Designing a nanobody against a DNA mismatch endonuclease

Target, a DNA mismatch endonuclease from Betaproteobacteria: MARVRSRNTAPELALRRALWHQGLRYRLTPKLPGTPDLCFVTKRVAIFVDGCFWHGCPQHYSAPAQNAEFWSHKVASNITRDRKADAALEAEGWTVMRVWEHELKSHLADVVARIEALLDAKN

Starting nanobody, numbered sequentially along the chain: EVQLVESGGGTVQPGGSLRLSCEVSGTTFNIIGMGWDRQAPGKQRELVATINIVGLIDYADSVKGRFAISRDKDKNTVYLEMNNLKPEDTAVYYCDVLQRDPIFGVNRFSWGQGTQVTVSS

Predicted starting complex, target first:
Amino acid sequence: MARVRSRNTAPELALRRALWHQGLRYRLTPKLPGTPDLCFVTKRVAIFVDGCFWHGCPQHYSAPAQNAEFWSHKVASNITRDRKADAALEAEGWTVMRVWEHELKSHLADVVARIEALLDAKN
Amino acid sequence: EVQLVESGGGTVQPGGSLRLSCEVSGTTFNIIGMGWDRQAPGKQRELVATINIVGLIDYADSVKGRFAISRDKDKNTVYLEMNNLKPEDTAVYYCDVLQRDPIFGVNRFSWGQGTQVTVSS
């Protein structure tokens, strides 16, 4: 059975490379609620890259044909964990940006531009 | 800017039931989730129940099987039906909404003022 990756996916690596190329110096593996995929410490921006199935993407989530109740519960608990992390980060003064994995696959340049604009707006 | 108006709190005996309501109004674009939190005296605020935009629901372990969250899509109203209430359910209950900023994709929470639920004999 193939192992399902939740971090360092190809879209995630592409995002990191694009940000680094633009001169945006993120940190990885921060000690922050929810363990953001990357962050900008000075601007207090935390970024999560969310997989569409496991985080309930409105466009791409559908319950599996088999064991739907079990899998829906697993996805619901992930969303609960996301909400708790968002609230904790916000309470500590962080701005939380969540980007769907499908956005990185099809609109990477737009996502990079949005991150740049967000960082510029936080002076 | 959203406004949250909670109602339905009160005092009940152990084993009793209450139904909380939260009417969400104002600028309601890009609501991606709604929920209920509670805070008992001397405790941290805890998430009790959530419902997201695709209808996924989750509960805290302490209320599973006793509480039911639902929403009225037409009125932006979220409900919490609380059955078989116990003294440990005594708390201020807060409605919450989660919005996503359409420009940057940044998540933001909004909270109601809270409604008191007291379970005592």
């Amino acid at each position: 059975m193939a192992r399902v990756r939740s971090r360092n996916t190809a879209p995630e690596l592409a995002l990191r490379r694009a940000l680094w190329h633009q001169g945006l110096r993120y940190r990885l593996t921060p000690k922050l609620p929810g363990t953001p995929d990357l962050c900008f410490v000075t601007k207090r921006v935390a970024i999560f890259v969310d997989g569409c199935f496991w985080h309930g993407c409105p466009q791409h989530y559908s319950a599996p044909a088999q064991n739907a109740e079990f899998w829906s519960h697993k996805v619901a608990s992930n969303i609960t964990r996301d909400r708790k992390a968002d609230a904790a980060l916000e309470a500590e003064g962080w701005t939380v940006m969540r980007v769907w994995e499908h956005e990185l696959k099809s609109h990477l340049a737009d996502v990079v531009a949005r991150i740049e604009a967000l960082l510029d707006a936080k002076n | 800017e959203v406004q949250l108006v909670e109602s339905g709190g009160g005092t009940v005996q152990p084993g009793g039931s209450l139904r909380l309501s939260c009417e969400v109004s104002g600028t309601t674009f890009n609501i991606i989730g709604m929920g209920w939190d509670r805070q008992a005296p001397g405790k941290q605020r805890e998430l009790v129940a959530t419902i997201n935009i695709v209808g996924l629901i989750d509960y805290a372990d302490s209320v599973k099987g006793r509480f039911a969250i639902s929403r009225d899509k037409d009125k932006n109203t979220v409900y919490l039906e609380m059955n078989n209430l116990k003294p440990e359910d005594t708390a201020v209950y807060y409605c919450d909404v989660l919005q996503r900023d359409p420009i940057f994709g940044v998540n933001r929470f909004s909270w109601g003022q809270g409604t008191q639920v007291t379970v005592s004999s």

All structures and binding effects described here are computed predictions, not measurements.

Variant 1. Swap Leu98 to Gln in CDR3 and the binder is predicted to end up stronger. Leucine only rests against the target's Arg83, whereas glutamine hydrogen bonds to both Arg83 and Asp86. An amide can donate and accept hydrogen bonds, which probably suits this charged pair. The binder also gains a salt bridge from Arg100 to the target's Glu103, and a backbone hydrogen bond from Phe109 to the target's Glu90. This variant becomes the parent.

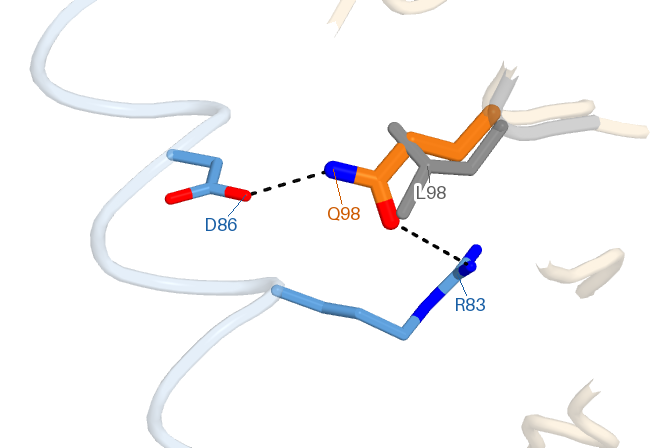
Leu98 to Gln beside the target's Arg83 and Asp86, with the old side chain gray, the new one orange and target residues blue. Each close-up shows one of several predicted models, with close polar atoms joined by dashes; a bond that most other predictions lack is treated as absent in the text.

Variant 2. Consider Asp58 to Asn in CDR2 with Phe109 to Ile in CDR3. The pair badly hurts predicted binding, and no reliable complex emerges. In the parent, Asp58 hydrogen bonds to the target's Thr80, and Phe109 covers its Arg83, Asp86 and Ala87. Losing either the charge or the broad ring could matter, so neither replacement can be singled out. The parent stays.

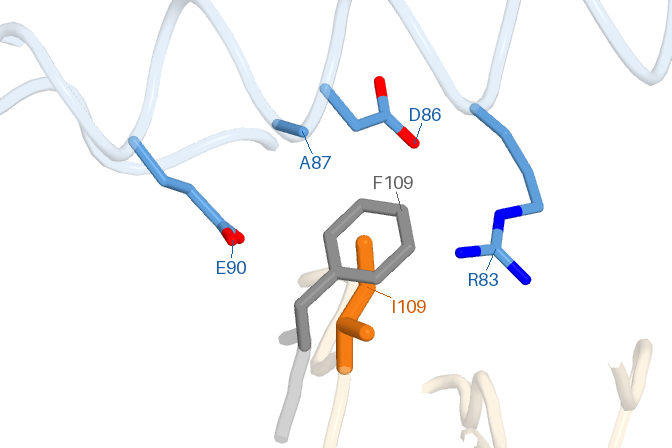
Phe109 to Ile, with the target's Arg83, Asp86, Ala87 and Glu90.

Variant 3. If Asn107 to Ser and Arg108 to Phe are engineered into CDR3, the target is expected to find the binder a far looser partner. Its placement becomes uncertain. Asn107 normally hydrogen bonds to the target's Asp86 and pairs backbones with its Val96, while Arg108 only grazes its Glu90. Serine may be too short, or phenylalanine ill suited to acidic surroundings. Neither is kept.

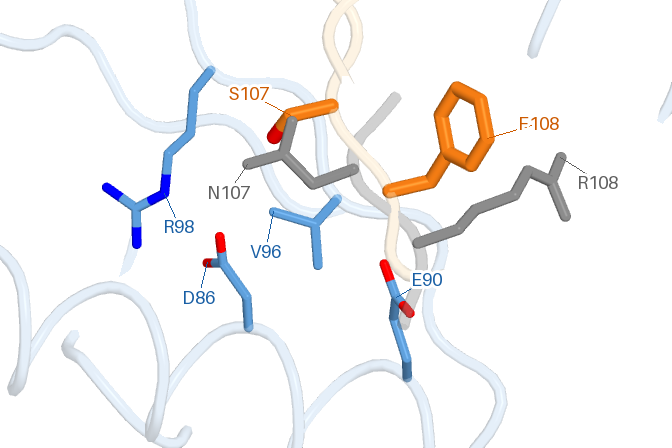
Asn107 to Ser and Arg108 to Phe, with the target's Asp86, Glu90, Val96 and Arg98.

Variant 4. Once Gly105 to Ile is introduced in CDR3, the binder is modelled as weaker. Glycine lightly brushes the target's Val96 to Arg98 strand and Arg114. Isoleucine leans on Arg114, which also gains hydrogen bonds to the backbone of the binder's Pro102 and Ile103, while the binder's Phe104 reaches the target's Ala121. These added contacts do not explain the decline, and the replacement is dropped.

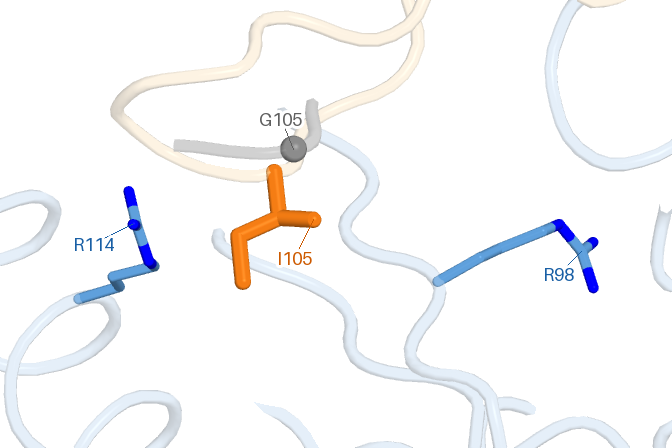
Gly105 to Ile, with the target's Arg98 and Arg114.

Variant 5. Swap Asn52 to Phe in CDR2 and Gly105 to Asn in CDR3, and the binder comes out far weaker in the prediction. No dependable arrangement is found. Asn52 sits against the target's Ile79, where a ring might lack room, while Asn105 would bring an amide near the target's strand. The two effects cannot be separated, and the parent stays.

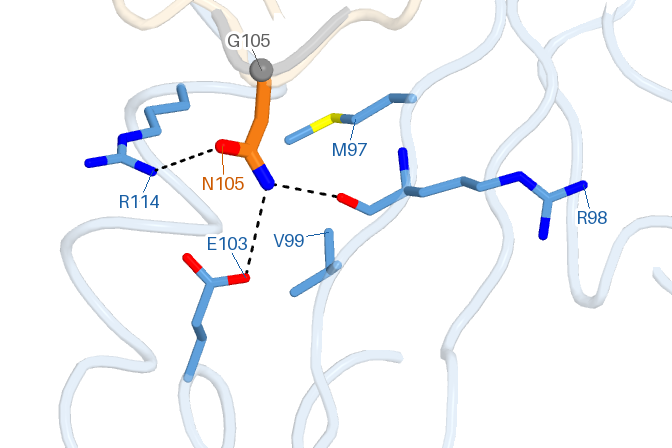
Gly105 to Asn, with the target's Met97, Arg98, Val99, Glu103 and Arg114.

Variant 6. Take Leu56 to Ile in CDR2. It leaves predicted binding about the same. Both side chains touch the target's Tyr61 and Ile79, with isoleucine trading contact with Ser72 and Val75 for Ala76. This largely nonpolar patch seems to accept either shape of a similarly sized hydrocarbon. The parent keeps leucine.

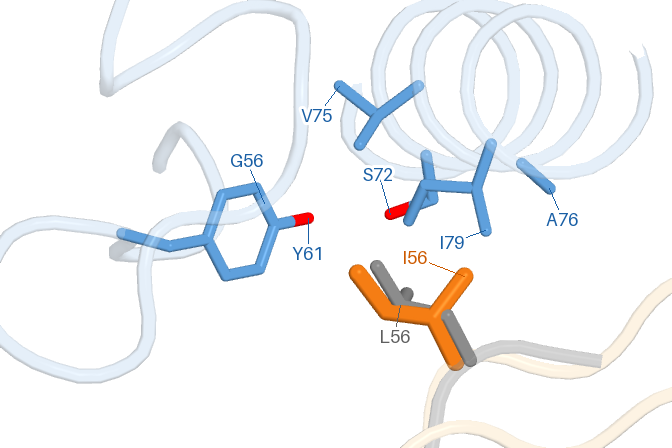
Leu56 to Ile, with the target's Tyr61, Ser72, Val75, Ala76 and Ile79.

Variant 7. If Arg100 to Asn and Phe109 to Asp are built into CDR3, the predicted partnership becomes far looser. No trustworthy complex results. Asparagine cannot keep Arg100's salt bridge to the target's Glu103, although it removes a positive charge near the target's Arg114. Aspartate replaces a ring with a negative charge near the target's Asp86 and Glu90, inviting repulsion. Either could contribute, and both are discarded.

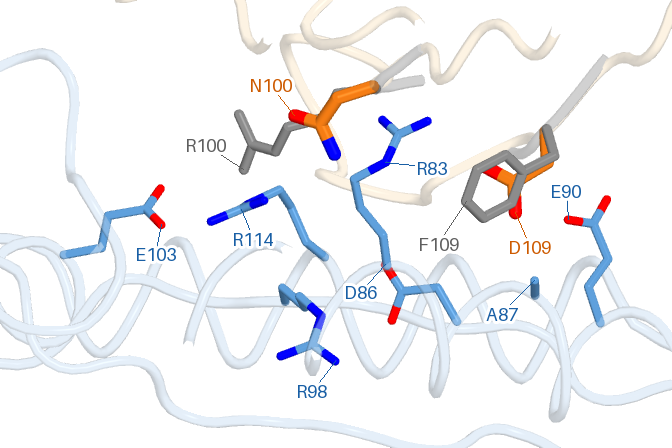
Arg100 to Asn and Phe109 to Asp laid onto the parent's pose, with the target's Asp86, Glu90, Glu103 and Arg114.

Variant 8. Once Phe104 to Leu is made in CDR3, computed binding weakens. Phenylalanine lies against Ala117 and Leu118 on a target helix, whereas leucine meets Arg114 instead. The smaller side chain probably covers this nonpolar surface less well, so hydrophobicity alone seems insufficient. Phenylalanine stays.

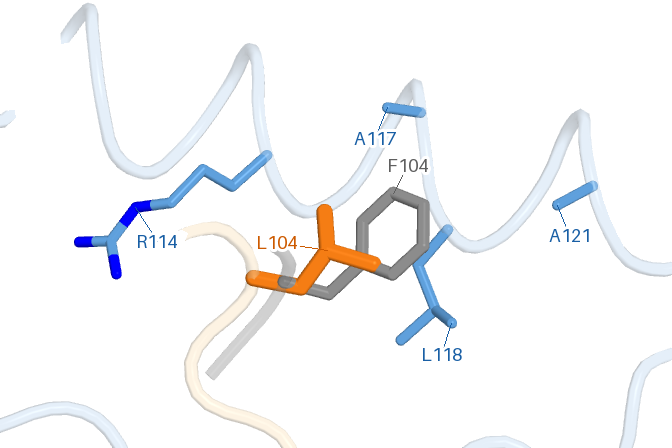
Phe104 to Leu, with the target's Arg114, Ala117, Leu118 and Ala121.

Variant 9. Swap Asn52 to Tyr in CDR2 and the binder is predicted to end up far weaker. It has no convincing position on the target, so there are no new contacts to read. This single replacement, consistent with variant 5, suggests that the space beside the target's Ile79 suits a compact side chain better than a ring at this position. Asparagine stays.

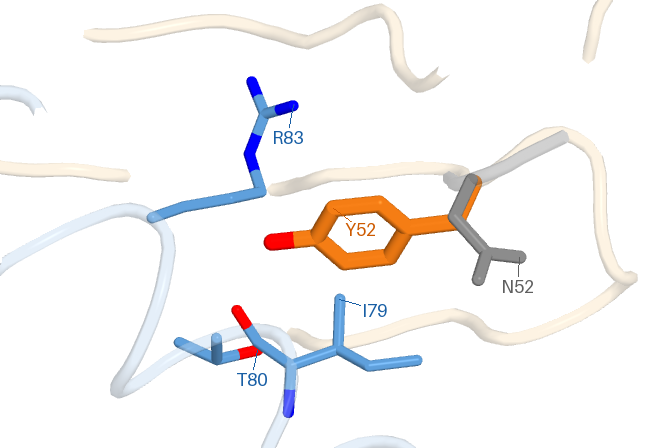
Asn52 to Tyr laid onto the parent's pose, with the target's Ile79, Thr80 and Arg83.

Variant 10. Consider Gly105 to Tyr in CDR3. It helps predicted binding. Where glycine makes only glancing contact, tyrosine lies against the target's Met97, Glu103 and Arg114 and forms a backbone-to-backbone hydrogen bond with its Arg98. The binder's Pro102 and Ile103 gain backbone hydrogen bonds to Arg114, but they also do so with isoleucine in variant 4. The likelier advantage is a flat ring that spans the site while the backbone pairs with the target's strand. This variant becomes the parent.

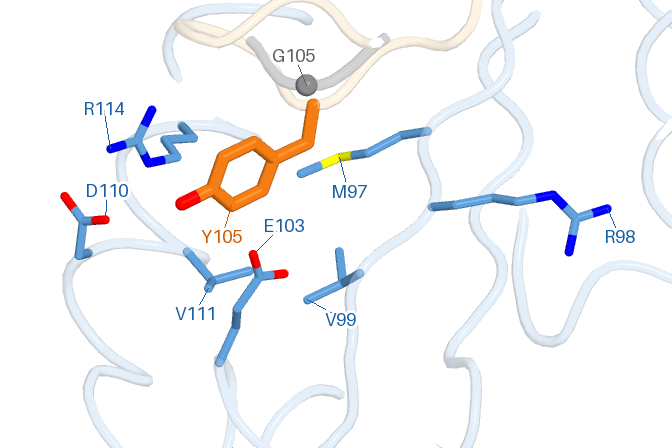
Gly105 to Tyr, with the target's Met97, Arg98, Glu103 and Arg114.

Variant 11. If Phe109 to Leu is engineered into CDR3, the target is expected to find a far looser partner. Leucine retains contact with the target's Ala87 but loses Arg83, Asp86 and the backbone hydrogen bond to Glu90. The binder's Gln98 now presses against Arg83, evidently without making up the difference. In this parent, the ring appears to hold the loop against the helix. The replacement is not kept.

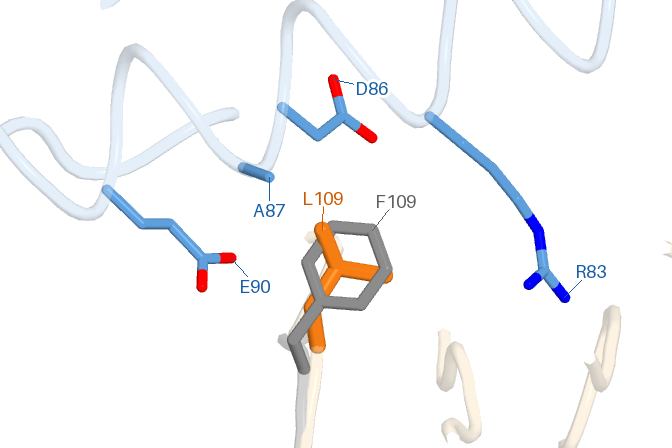
Phe109 to Leu, with the target's Arg83, Asp86, Ala87 and Glu90.

Variant 12. Once Ile103 to Val is introduced in CDR3, the binder is modelled as neither appreciably tighter nor weaker. Both residues hydrogen bond to the target's Arg114 through their backbone, which may explain why trimming the side chain matters little. Isoleucine stays.

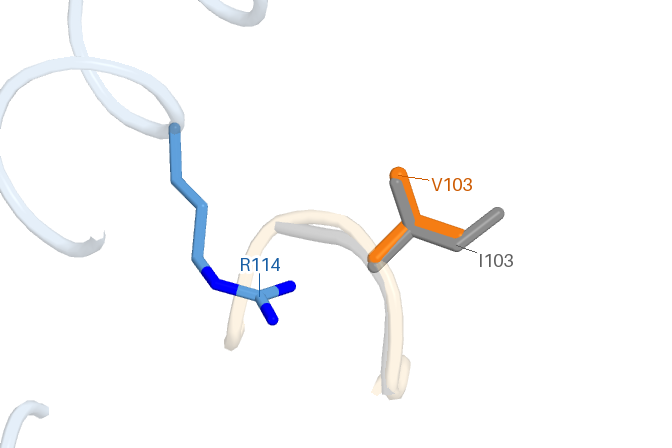
Ile103 to Val, with the target's Arg114.

Variant 13. Swap Asp58 to Pro in CDR2 and predicted binding ends up far weaker. Proline still touches the target's Ala76 but loses the hydrogen bond to Thr80, and the binder's framework Leu47 shifts its contact from the target's Lys84 to Thr80. The missing bond and proline's constrained backbone are both plausible causes. Aspartate stays.

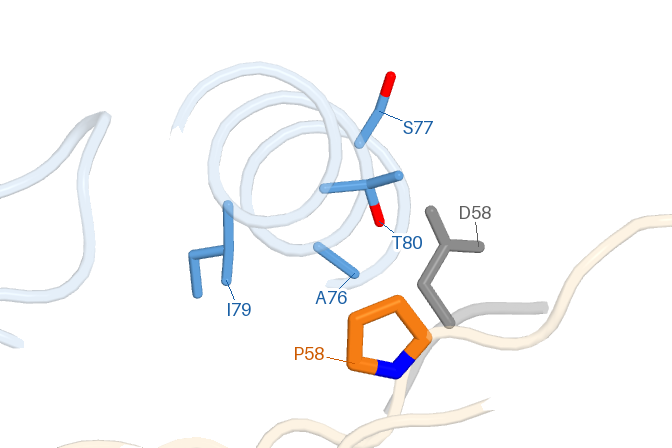
Asp58 to Pro, with the target's Ala76, Ser77, Ile79 and Thr80.

Variant 14. Take Asn52 to Trp in CDR2 with Phe109 to Leu in CDR3. Together they greatly hurt predicted binding, leaving the complex uncertain. Tryptophan puts another ring where the binder meets the target's Ile79, and leucine removes the ring over its Arg83. Since Leu109 alone is already costly, tryptophan's share is unknown. The parent stays.

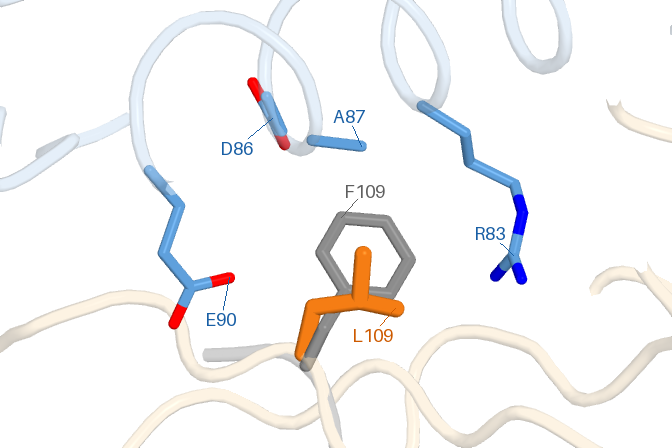
Phe109 to Leu laid onto the parent's pose, with the target's Arg83, Asp86, Ala87 and Glu90.

Variant 15. If Phe104 to Met and Tyr105 to Glu are built into CDR3, the binder is expected to hold the target far more loosely. No credible docking is obtained. The parent's rings cover the target's Ala117 and Leu118, and its Met97, Glu103 and Arg114, respectively. Flexible methionine may cover less, and glutamate may be repelled by Glu103, but neither is tested alone. Both rings stay.

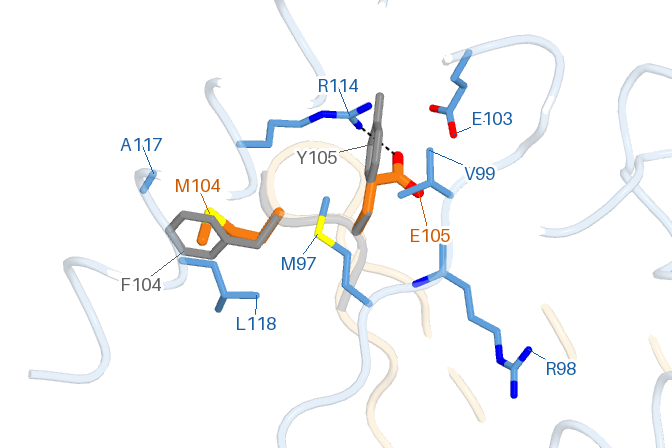
Phe104 to Met and Tyr105 to Glu, with the target's Met97, Glu103, Arg114, Ala117 and Leu118.

Variant 16. Once Asp96 to Glu is made in CDR3, the binder is predicted to be far weaker. Glutamate keeps the salt bridge to the target's Arg83 and also lies against it. However, the binder's Leu47, Asn52 and Gln98 lose their contacts with the target's Lys84, Ile79 and Asp86, respectively. The extra methylene probably nudges the surfaces out of register, so conserving charge is not enough. Aspartate stays.

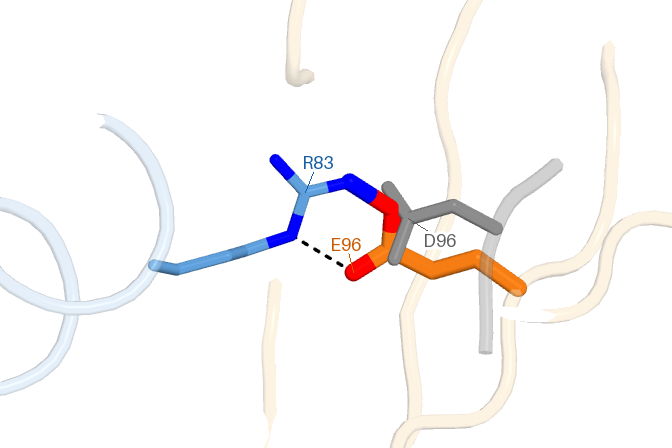
Asp96 to Glu, with the target's Arg83.

Variant 17. Swap Thr50 to Tyr in CDR2 and Phe109 to Leu in CDR3, and the binder ends up stronger in the prediction. Threonine touches only the target's Arg83, whereas tyrosine spans Ile79 and Arg83. Leucine now meets the target's Arg83, Ala87 and Glu90, keeping the backbone hydrogen bond to Glu90, though not the contact with Asp86. In the binder's framework, Asp37 gains a salt bridge to Arg83 and Leu47 settles against it. Only Tyr50 distinguishes this variant from variant 11, so it accounts for the recovery, perhaps by enclosing Arg83 more fully. Whether it would do as well with Phe109 is untested. Both replacements are kept.

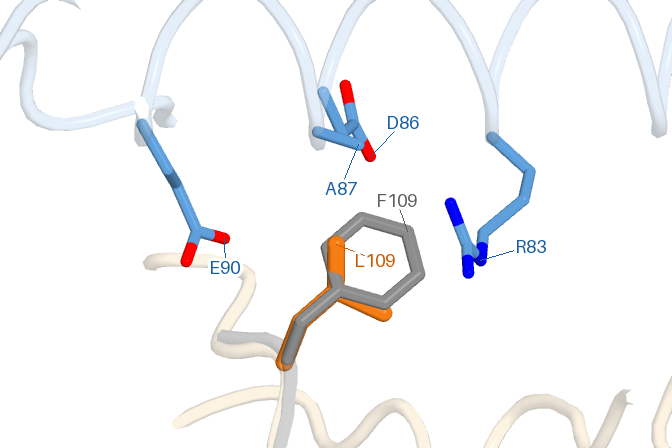
Phe109 to Leu, with the target's Arg83, Asp86, Ala87 and Glu90.

Variant 17 is the best design overall, carrying Thr50 to Tyr, Leu98 to Gln, Gly105 to Tyr and Phe109 to Leu. It has a confidently modelled interface and is predicted to bind far better than the starting nanobody.

Final sequence: EVQLVESGGGTVQPGGSLRLSCEVSGTTFNIIGMGWDRQAPGKQRELVAYINIVGLIDYADSVKGRFAISRDKDKNTVYLEMNNLKPEDTAVYYCDVQQRDPIFYVNRLSWGQGTQVTVSS

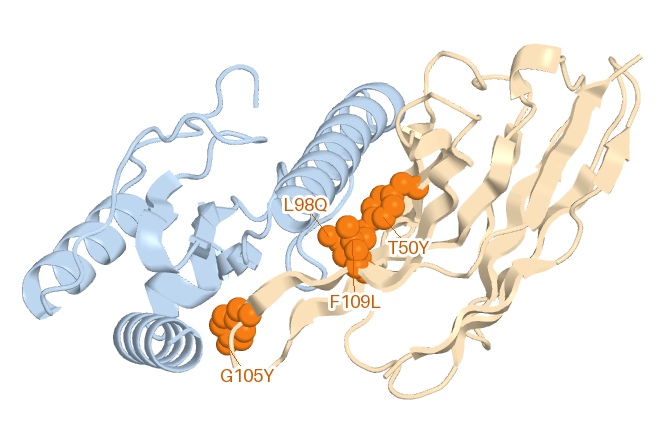
The whole final complex, with the target pale blue, the binder pale orange and side chains that differ from the start as orange spheres.

The predictions favor a binder that surrounds the target's Arg83 with negative charge from Asp37 and Asp96 and with packing from Leu47, Tyr50 and Leu109. Beside these, the binder's Gln98 and Asn107 offer amides to the target's Asp86. In CDR2, the preference is for compact Asn52, a hydrogen-bonding Asp58, and leucine or isoleucine at 56.

Along the target's strand and the helix bearing Arg114, the predictions favor aromatic rings at binder positions 104 and 105, with backbone pairing from 105 and 107. The binder's Arg100 supplies a positive partner for the target's Glu103, while binder position 103 works through its backbone and accepts isoleucine or valine.

The predictions argue against a bulky ring at binder position 52, proline at 58, a longer acid at 96, leucine at 104 and isoleucine at 105. They also disfavor giving up Phe109 on its own, since leucine there is favored only in the company of Tyr50.